The target is an integrating conjugative element protein.

Target sequence: METIENNQVGVLRSDIKIELHTVPAIQIWYGRKKTDDKHPIQSMTRAIAYLRVIEIATRLDDPYADMRLTKFYKHITKIEKLLDIENYCIDEVLKSVPSGFKISDATSVKPVDLNLFINVPSGYQLVFLLCKFDLFVRKVQLAKHISLIKNSDASDRQNIIAHELRSLITYITKYKRLGVTRKDFVDNTPLAAKAIEQLGTVPEEILNADKMRDRTINHELTQ

Starting minibinder: MFDDDFDYDFDFNDPEDRELYEVVKSTLKFLKKIGASSSDPDVKKFVDDAIAFLRAFFGFDDE

Computed backbone of the complex, before any changes:
């Protein structure tokens, strides 16, 4: 059935490849493990792993998974808007280069090919956003390299977006699975009470969300 | 499996990976419970597919 095949849309094969050209983007992909001197930074790969679990958990009617995913997509939109603004600014700076002046791509980092096993829609959104960030950083590094902006300005522009990406990754990787459902909250079960104690309250808009859309295979294509 | 190079590789010396491992294990346990208690063929298929996805990506052994 086409509906069943559509619900397998998250089975995009691992033959999807991305190229990352800049150190800031590669660092977000890999994160940083804890050292004696430095706190750990969550990797994007761990966030994608969490998103796979969260998307399944929304199908299992976990309102905390719904909350995580809802705020994830809002944050994605916020970062896209920031990237649009910053790309416009850097593109205007780069327009000051004479039209007959050709500049080869001066990125200092050899492209890194990443073969991805991404079979969740939210995971693709996150990776697409990273690729957009990588492209933005290439523009900023070019502008810096030809002295159109200062080193500190380049760092500030990159760091604003990088911080938002890391915040998004951190938010996703804080998801906890207690096995609670919306029915637990309706019935005021001990598990619901435990969930509120450990994870906080769930906003009413999340608890009252239209479950018909979340239960149909066609509407789960966004998972 | 054709996707072995892209499996999530847990580092159990990393507390963050130990936490993710517990999240995945809890999710698998709940999926098995749903599948065992449901007579709806669509639910059983969802559960089977979801378990297969989680096992393949995270490298969990068969139960």

Every structure here is modelled and every effect on binding is predicted from those models, not measured.

## Step 1: Position 3

We begin with Asp3→Tyr, and the variant is predicted to associate with the target about as readily as the starting design. Neither side chain finds a lasting partner from this binder loop. The pose shifts, but trading a charge for an aromatic ring brings no clear benefit, so the starting design remains the current lead.

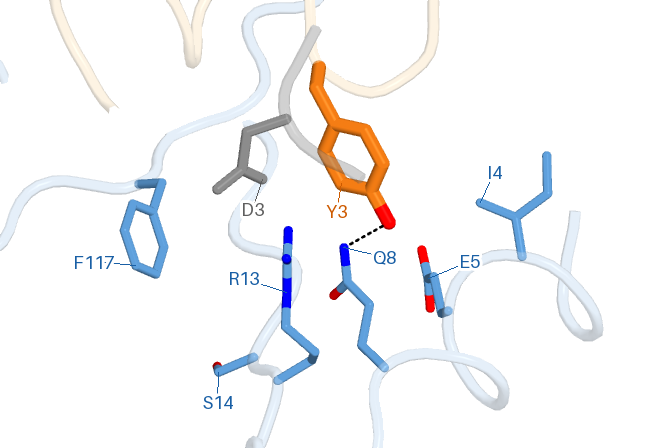
Asp3→Tyr, with the old side chain in gray, the new one in orange, and target residues including Arg13, Ser14 and Phe117 in blue. In every panel, a dashed line is a polar contact in that particular model; the text counts only contacts that most of the models share.

## Step 2: Position 17

Asp17→Asn yields a binder predicted to grip far less firmly than the current lead. Asp17, in the binder's first helix, forms a salt bridge with the target's Arg46. Asparagine is nearly the same size but neutral, and with it the complex cannot be modelled reliably. We can infer that the negative charge matters here, and we keep the aspartate.

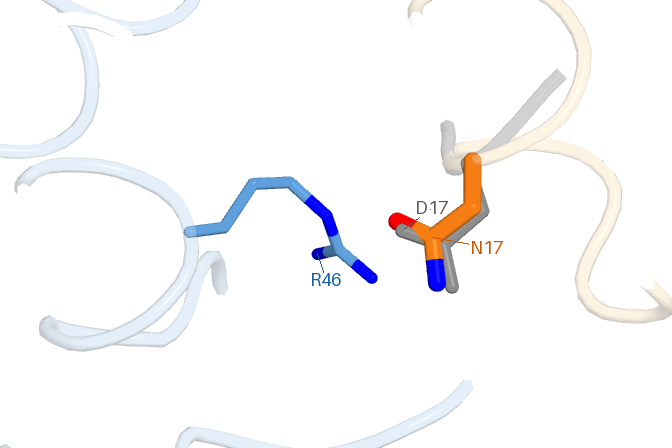
Asp17→Asn beside the target's Arg46, with the variant laid onto the earlier design's pose.

## Step 3: Positions 2 and 11

Phe2→Gln/Asp11→Gln is flagged for a large predicted loss of affinity. Both sit in the binder's opening loop, where Phe2 has no stable partner and Asp11 pairs with the target's Lys33. The variant finds no convincing placement. The missing salt bridge is the natural suspect, though we cannot separate the two mutations. Both are dropped.

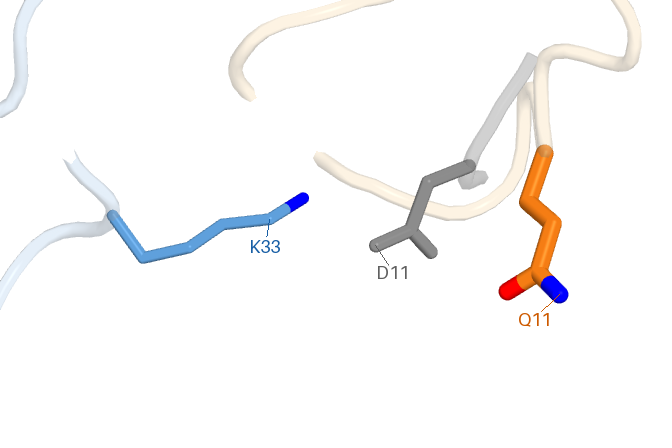
Asp11→Gln with the target's Lys33.

## Step 4: Position 46

With Phe46→Leu, computed binding trails that of the current lead. In the binder's second helix, Phe46 rests against the target's Arg59 and Leu60, while leucine touches Leu221 instead. Elsewhere, the binder's Tyr8 gains the target's Thr45, and its Ser26 loses Arg177. A broad, flat ring probably covers this patch better than a branched chain, so phenylalanine stays.

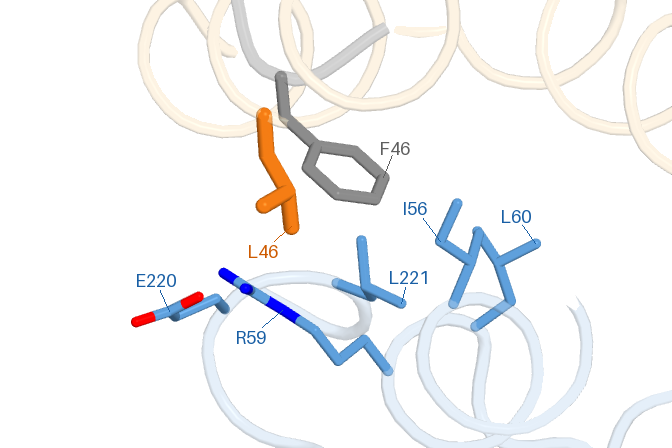
Phe46→Leu among the target's Ile56, Arg59, Leu60, Glu220 and Leu221.

## Step 5: Positions 11 and 26

Checked in silico, Asp11→Pro/Ser26→Met looks like a major downgrade. The binder adopts a different pose altogether. Proline cannot make the loop's salt bridge to the target's Lys33, and finds no regular partner. In the first helix, Ser26 lies against the target's Arg177, whereas methionine only grazes Asp153. Either mutation could be disrupting the original fit, and we keep neither.

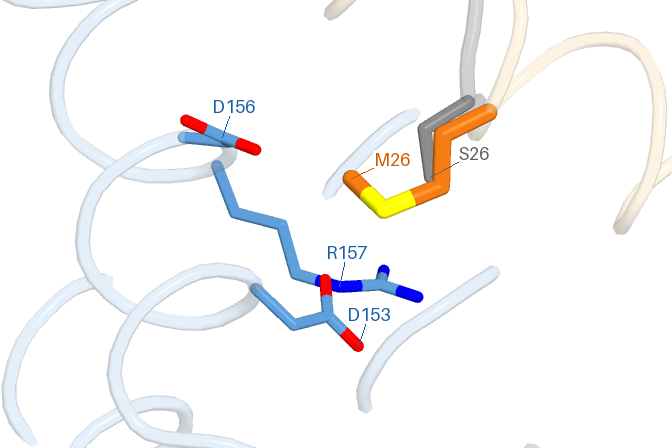
Ser26→Met near the target's Asp153, Asp156 and Arg157, with the old binder laid onto the new pose.

## Step 6: Positions 23 and 45

With Val23→Phe/Lys45→Leu, the binder is expected to bind much less tightly. Val23, in the first helix, nestles against the target's Tyr175, while Lys45, in the second, has no consistent contact. The variant's placement is too uncertain to read. A large ring may crowd the space that valine fills, but the lost lysine could also contribute. The current lead stands.

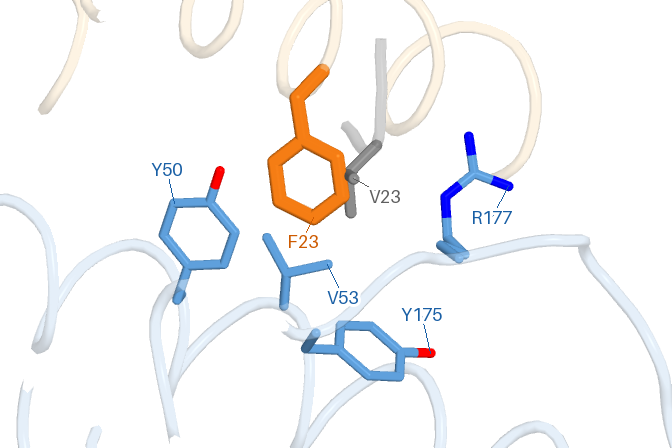
Val23→Phe among the target's Tyr50, Val53, Tyr175 and Arg177.

## Step 7: Positions 4 and 16

The Asp4→Ser/Glu16→Asp variant is predicted to associate more readily than the current lead. Loop position 4 stays free of the target. In the first helix, the shorter Asp16 does what glutamate does, hydrogen-bonding to the target's Gln42 and lying against Gln42 and Arg46. The binder's Phe53 also picks up the target's Asn119. These contacts do little to explain the gain, and both mutations go forward in the new lead.

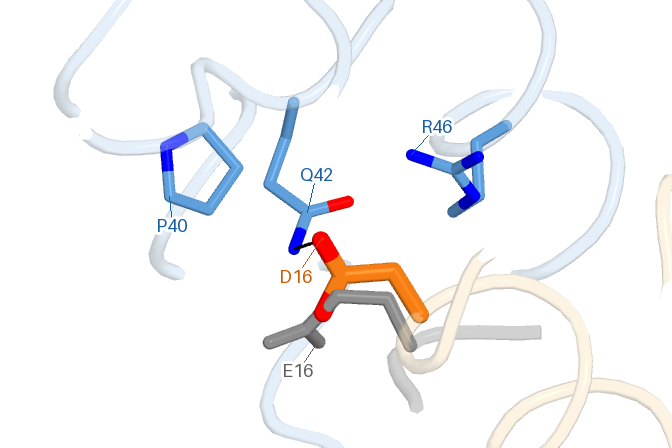
Glu16→Asp with the target's Pro40, Gln42 and Arg46.

## Step 8: Positions 7 and 16

Asp7→Ala/Asp16→Ala gives a binder expected to grip about as firmly as the current lead. Loop position 7 lets go of the target's Phe117. Ala16 still touches the target's Arg46, but a methyl group cannot keep the hydrogen bond to Gln42. These contacts therefore seem dispensable, at least when removed together. With nothing gained, both aspartates stay.

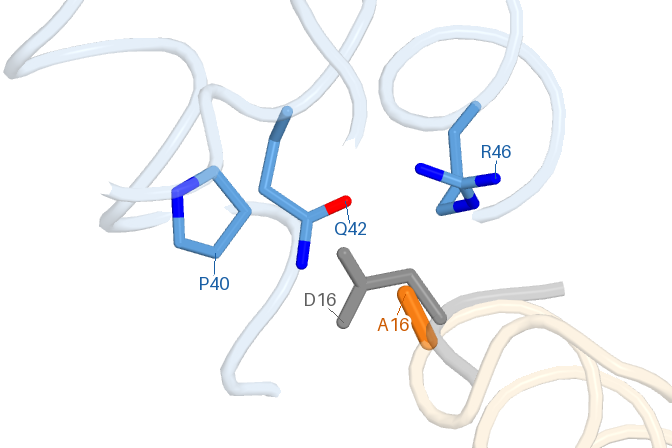
Asp16→Ala with the target's Pro40, Gln42 and Arg46.

## Step 9: Position 19

For Glu19→Leu, the prediction flags a loss of affinity. Glu19 reaches from the binder's first helix to form a salt bridge with the target's Lys176. Leucine has no charge to offer and merely brushes the target's Tyr50. This mutation comes alone, so it is good evidence that the site prefers an acid to a hydrophobic group. We retain glutamate.

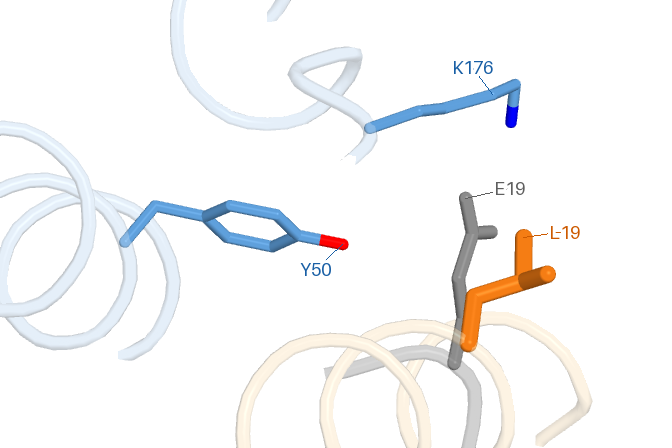
Glu19→Leu with the target's Tyr50 and Lys176.

## Step 10: Positions 20 and 53

Predicted binding by the Leu20→Met/Phe53→Val variant falls behind that of the current lead. In the first helix, methionine keeps leucine's contact with the target's Tyr50 and extends to Arg46 and Ala49. In the second, valine keeps the target's Arg52 but loses Asn119. The binder's Asp16 and Ser26 also lose their packing against Gln42 and Arg177, respectively. Wider reach at one position does not guarantee a better interface, and the pair is set aside.

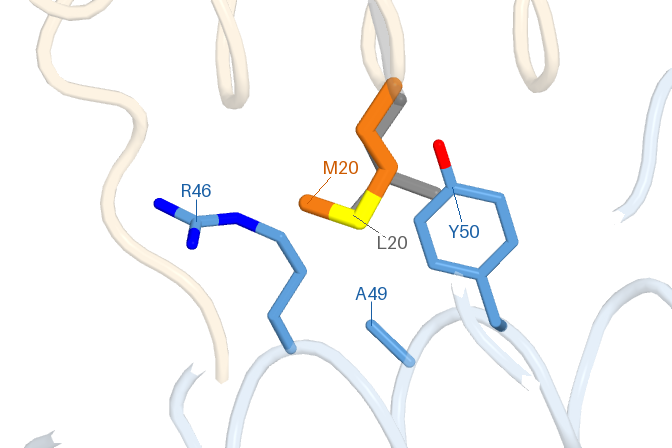
Leu20→Met with the target's Arg46, Ala49 and Tyr50.

## Step 11: Positions 4 and 53

In silico, Ser4→Phe/Phe53→His looks like a wash. The pose shifts, and the previously unengaged loop position 4 now settles among the target's Trp29, Tyr30, Lys110, Pro111 and Val112. In the second helix, histidine trades the target's Arg52 and Asn119 for Ile118. Again, the binder's Asp16 and Ser26 lose packing against Gln42 and Arg177. Gains and losses may simply cancel, and the current lead is unchanged.

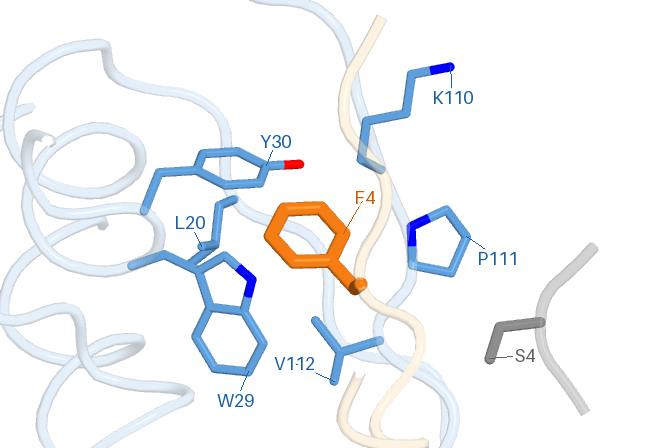
Ser4→Phe near the target's Trp29, Tyr30, Lys110, Pro111 and Val112, with the old binder laid onto the new pose.

## Step 12: Positions 19 and 43

With Glu19→Lys/Val43→Leu, we expect far weaker binding. The salt bridge to the target's Lys176 disappears, and the now positive side chain only skims Tyr50. In the second helix, Val43 sits against the target's Ile217, while leucine scarcely reaches Leu60. The pose moves, and the binder's Phe46 loses Ile217 too. Charge reversal is a plausible cause, consistent with step 9, but the larger residue at 43 may share the blame. Neither is kept.

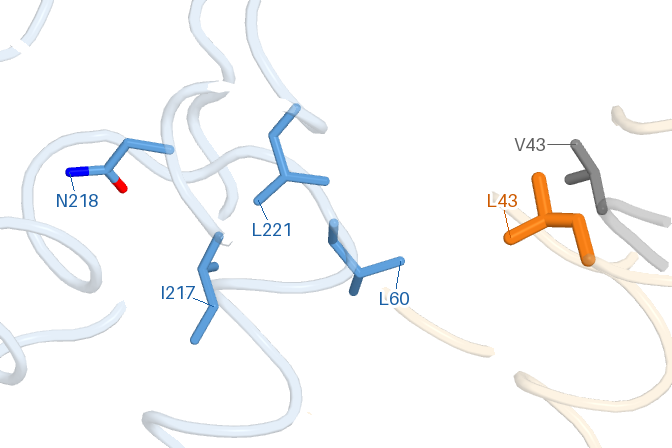
Val43→Leu among the target's Leu60, Ile217, Asn218 and Leu221.

## Step 13: Positions 11 and 17

The Asp11→Thr/Asp17→Asn variant is predicted to associate far less readily than the current lead. It removes the acids that pair with the target's Lys33 and Arg46, and no dependable pose emerges. Asp17→Asn has a similar effect by itself in step 2, so we learn little about threonine at 11. Both aspartates remain.

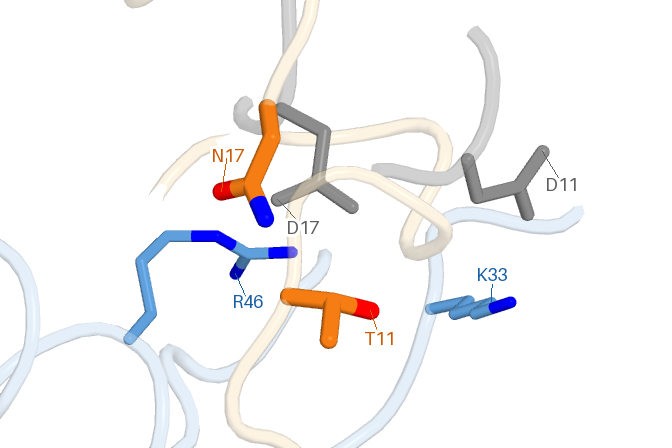
Asp11→Thr/Asp17→Asn with the target's Lys33 and Arg46, the variant laid onto the earlier design's pose.

## Step 14: Position 50

Ala50→Trp produces a binder whose computed grip is much weaker. From the second helix, alanine sits against the target's Ile56, and tryptophan adds Arg59. The binder's Ile34, Ser38 and Val43 also gain contacts, with Ile217, Glu220 and Thr216. But in the first helix, Thr27 loses the target's Val53, and Phe30 loses Arg177 and Gly179. The bulky ring seems to act as a wedge, levering that helix away. Alanine stays.

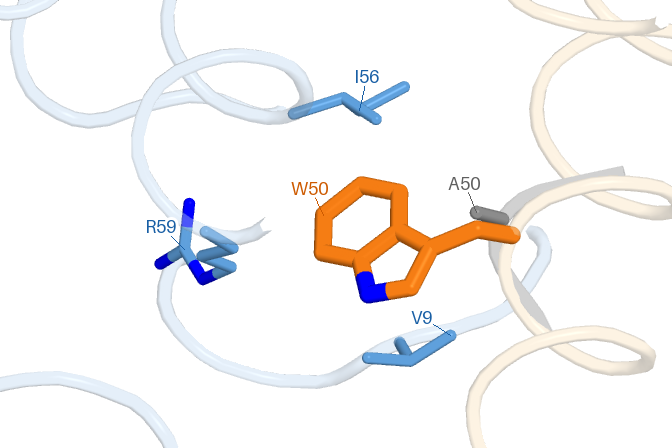
Ala50→Trp with the target's Val9, Ile56 and Arg59.

## Step 15: Positions 14 and 19

Asp14→Val/Glu19→Ala raises a flag for a steep drop in predicted affinity. The loop's salt bridge to the target's Arg46 goes, as does the first helix's bridge to Lys176. The binder lands differently, with Val14 against the target's His163 and Ala19 just grazing Asp156. These charge pairs probably help position the binder, although we cannot divide the loss between them. We keep both acids.

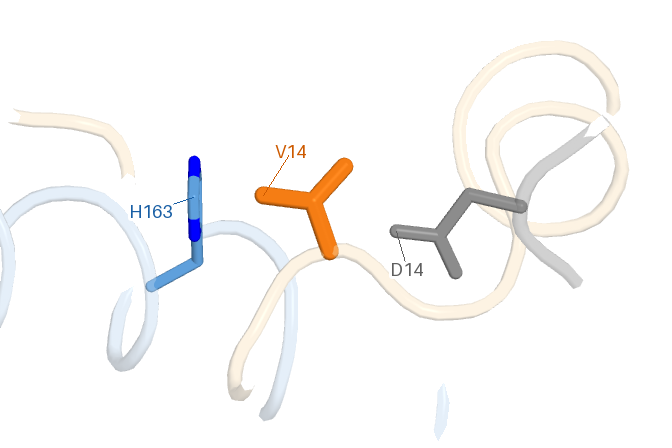
Asp14→Val near the target's His163, with the old binder laid onto the new pose.

## Step 16: Positions 20 and 30

With Leu20→Phe/Phe30→Gln, modelled binding surpasses that of the current lead. Both lie in the first helix. Phe20 spreads beyond the target's Tyr50 to Ala49 and Val53, a patch well suited to a ring. Gln30 gives up Gly179 but keeps Leu60, and its amide hydrogen-bonds to Arg177. That arginine also gains packing from the binder's Val23 and a hydrogen bond from Thr27.

There are costs: the binder's Asp16, Phe46 and Phe53 lose Arg46, Leu60 and Asn119, respectively. A better seated first helix may outweigh them, but neither mutation can take the credit alone. Together they make the new lead.

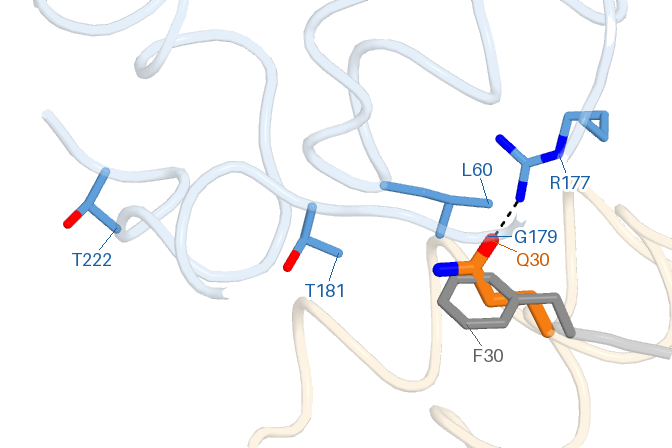
Phe30→Gln among the target's Leu60, Arg177, Gly179, Thr181 and Thr222.

## Step 17: Position 27

Checked in silico, Thr27→Val looks like an upgrade. Swapping a hydroxyl for a methyl costs this first-helix residue its hydrogen bond to the target's Arg177. In return, valine fits against Val53, Ile56 and Arg177, and the binder's Ser26 now hydrogen-bonds to the arginine. The gain comes even though the binder's Asp40 approaches the similarly charged Glu220 of the target. This site apparently prefers a nonpolar group, and Val27 joins the current lead.

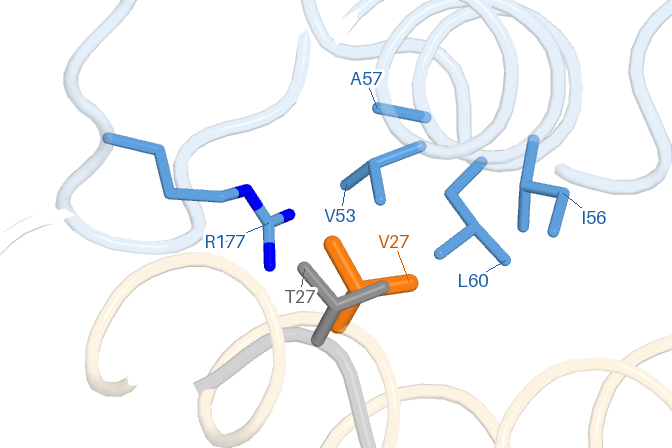
Thr27→Val among the target's Val53, Ile56, Ala57, Leu60 and Arg177.

## Step 18: Position 46

With Phe46→Met, the binder is expected to bind less tightly. In the current lead, the ring lies against the target's Arg59 and Ile217. Flexible methionine makes only glancing contact with Arg59, and the binder's nearby Ala50 loses Ile56. As with leucine in step 4, hydrophobicity alone seems insufficient, and we keep the ring.

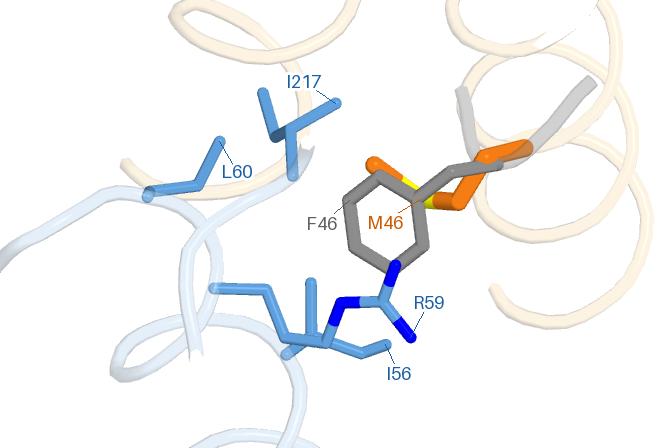
Phe46→Met among the target's Ile56, Arg59, Leu60 and Ile217.

## What this target wants

The best design overall comes from step 17. It carries Asp4→Ser/Glu16→Asp/Leu20→Phe/Thr27→Val/Phe30→Gln, has a confidently modelled interface, and is predicted to bind far better than the starting design.

Final sequence: MFDSDFDYDFDFNDPDDREFYEVVKSVLKQLKKIGASSSDPDVKKFVDDAIAFLRAFFGFDDE

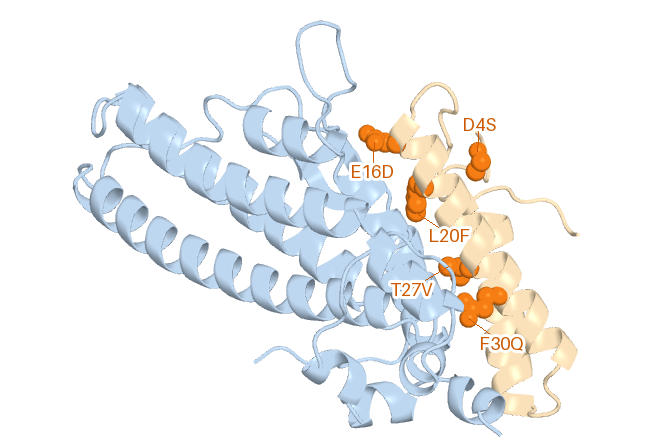
The final complex, with the target in pale blue, the binder in pale orange, and side chains that differ from the start as orange spheres.

The predictions favor acids facing the target's positive residues: Asp14 and Asp17 for Arg46, Glu19 for Lys176, and Asp11 for Lys33. The case is clearest at 17 and 19, where single mutations isolate the effect.

They also favor closely fitted nonpolar side chains along the target's Ala49, Tyr50, Val53 and Ile56. That means valine at binder position 27, a small residue at 50, and probably phenylalanine at 20. Phe53, Leu54, Phe57 and Phe58 complete this face of the binder, though only the first of these is varied here. Position 46 does best with phenylalanine against the target's Arg59 and Ile217. Beside the target's Arg177, the favored design places hydrogen-bonding side chains, Ser26 and Gln30.

The predictions argue against neutralizing the salt-bridging acids, replacing the ring at 46 with leucine or methionine, or adding tryptophan's bulk at 50. Larger residues at 23 and 43 are also suspect, though each appears only alongside another mutation. Positions 3, 4, 7 and 16 look more forgiving. Above all, the models favor side chains that fit their own site while leaving the rest of the interface well seated.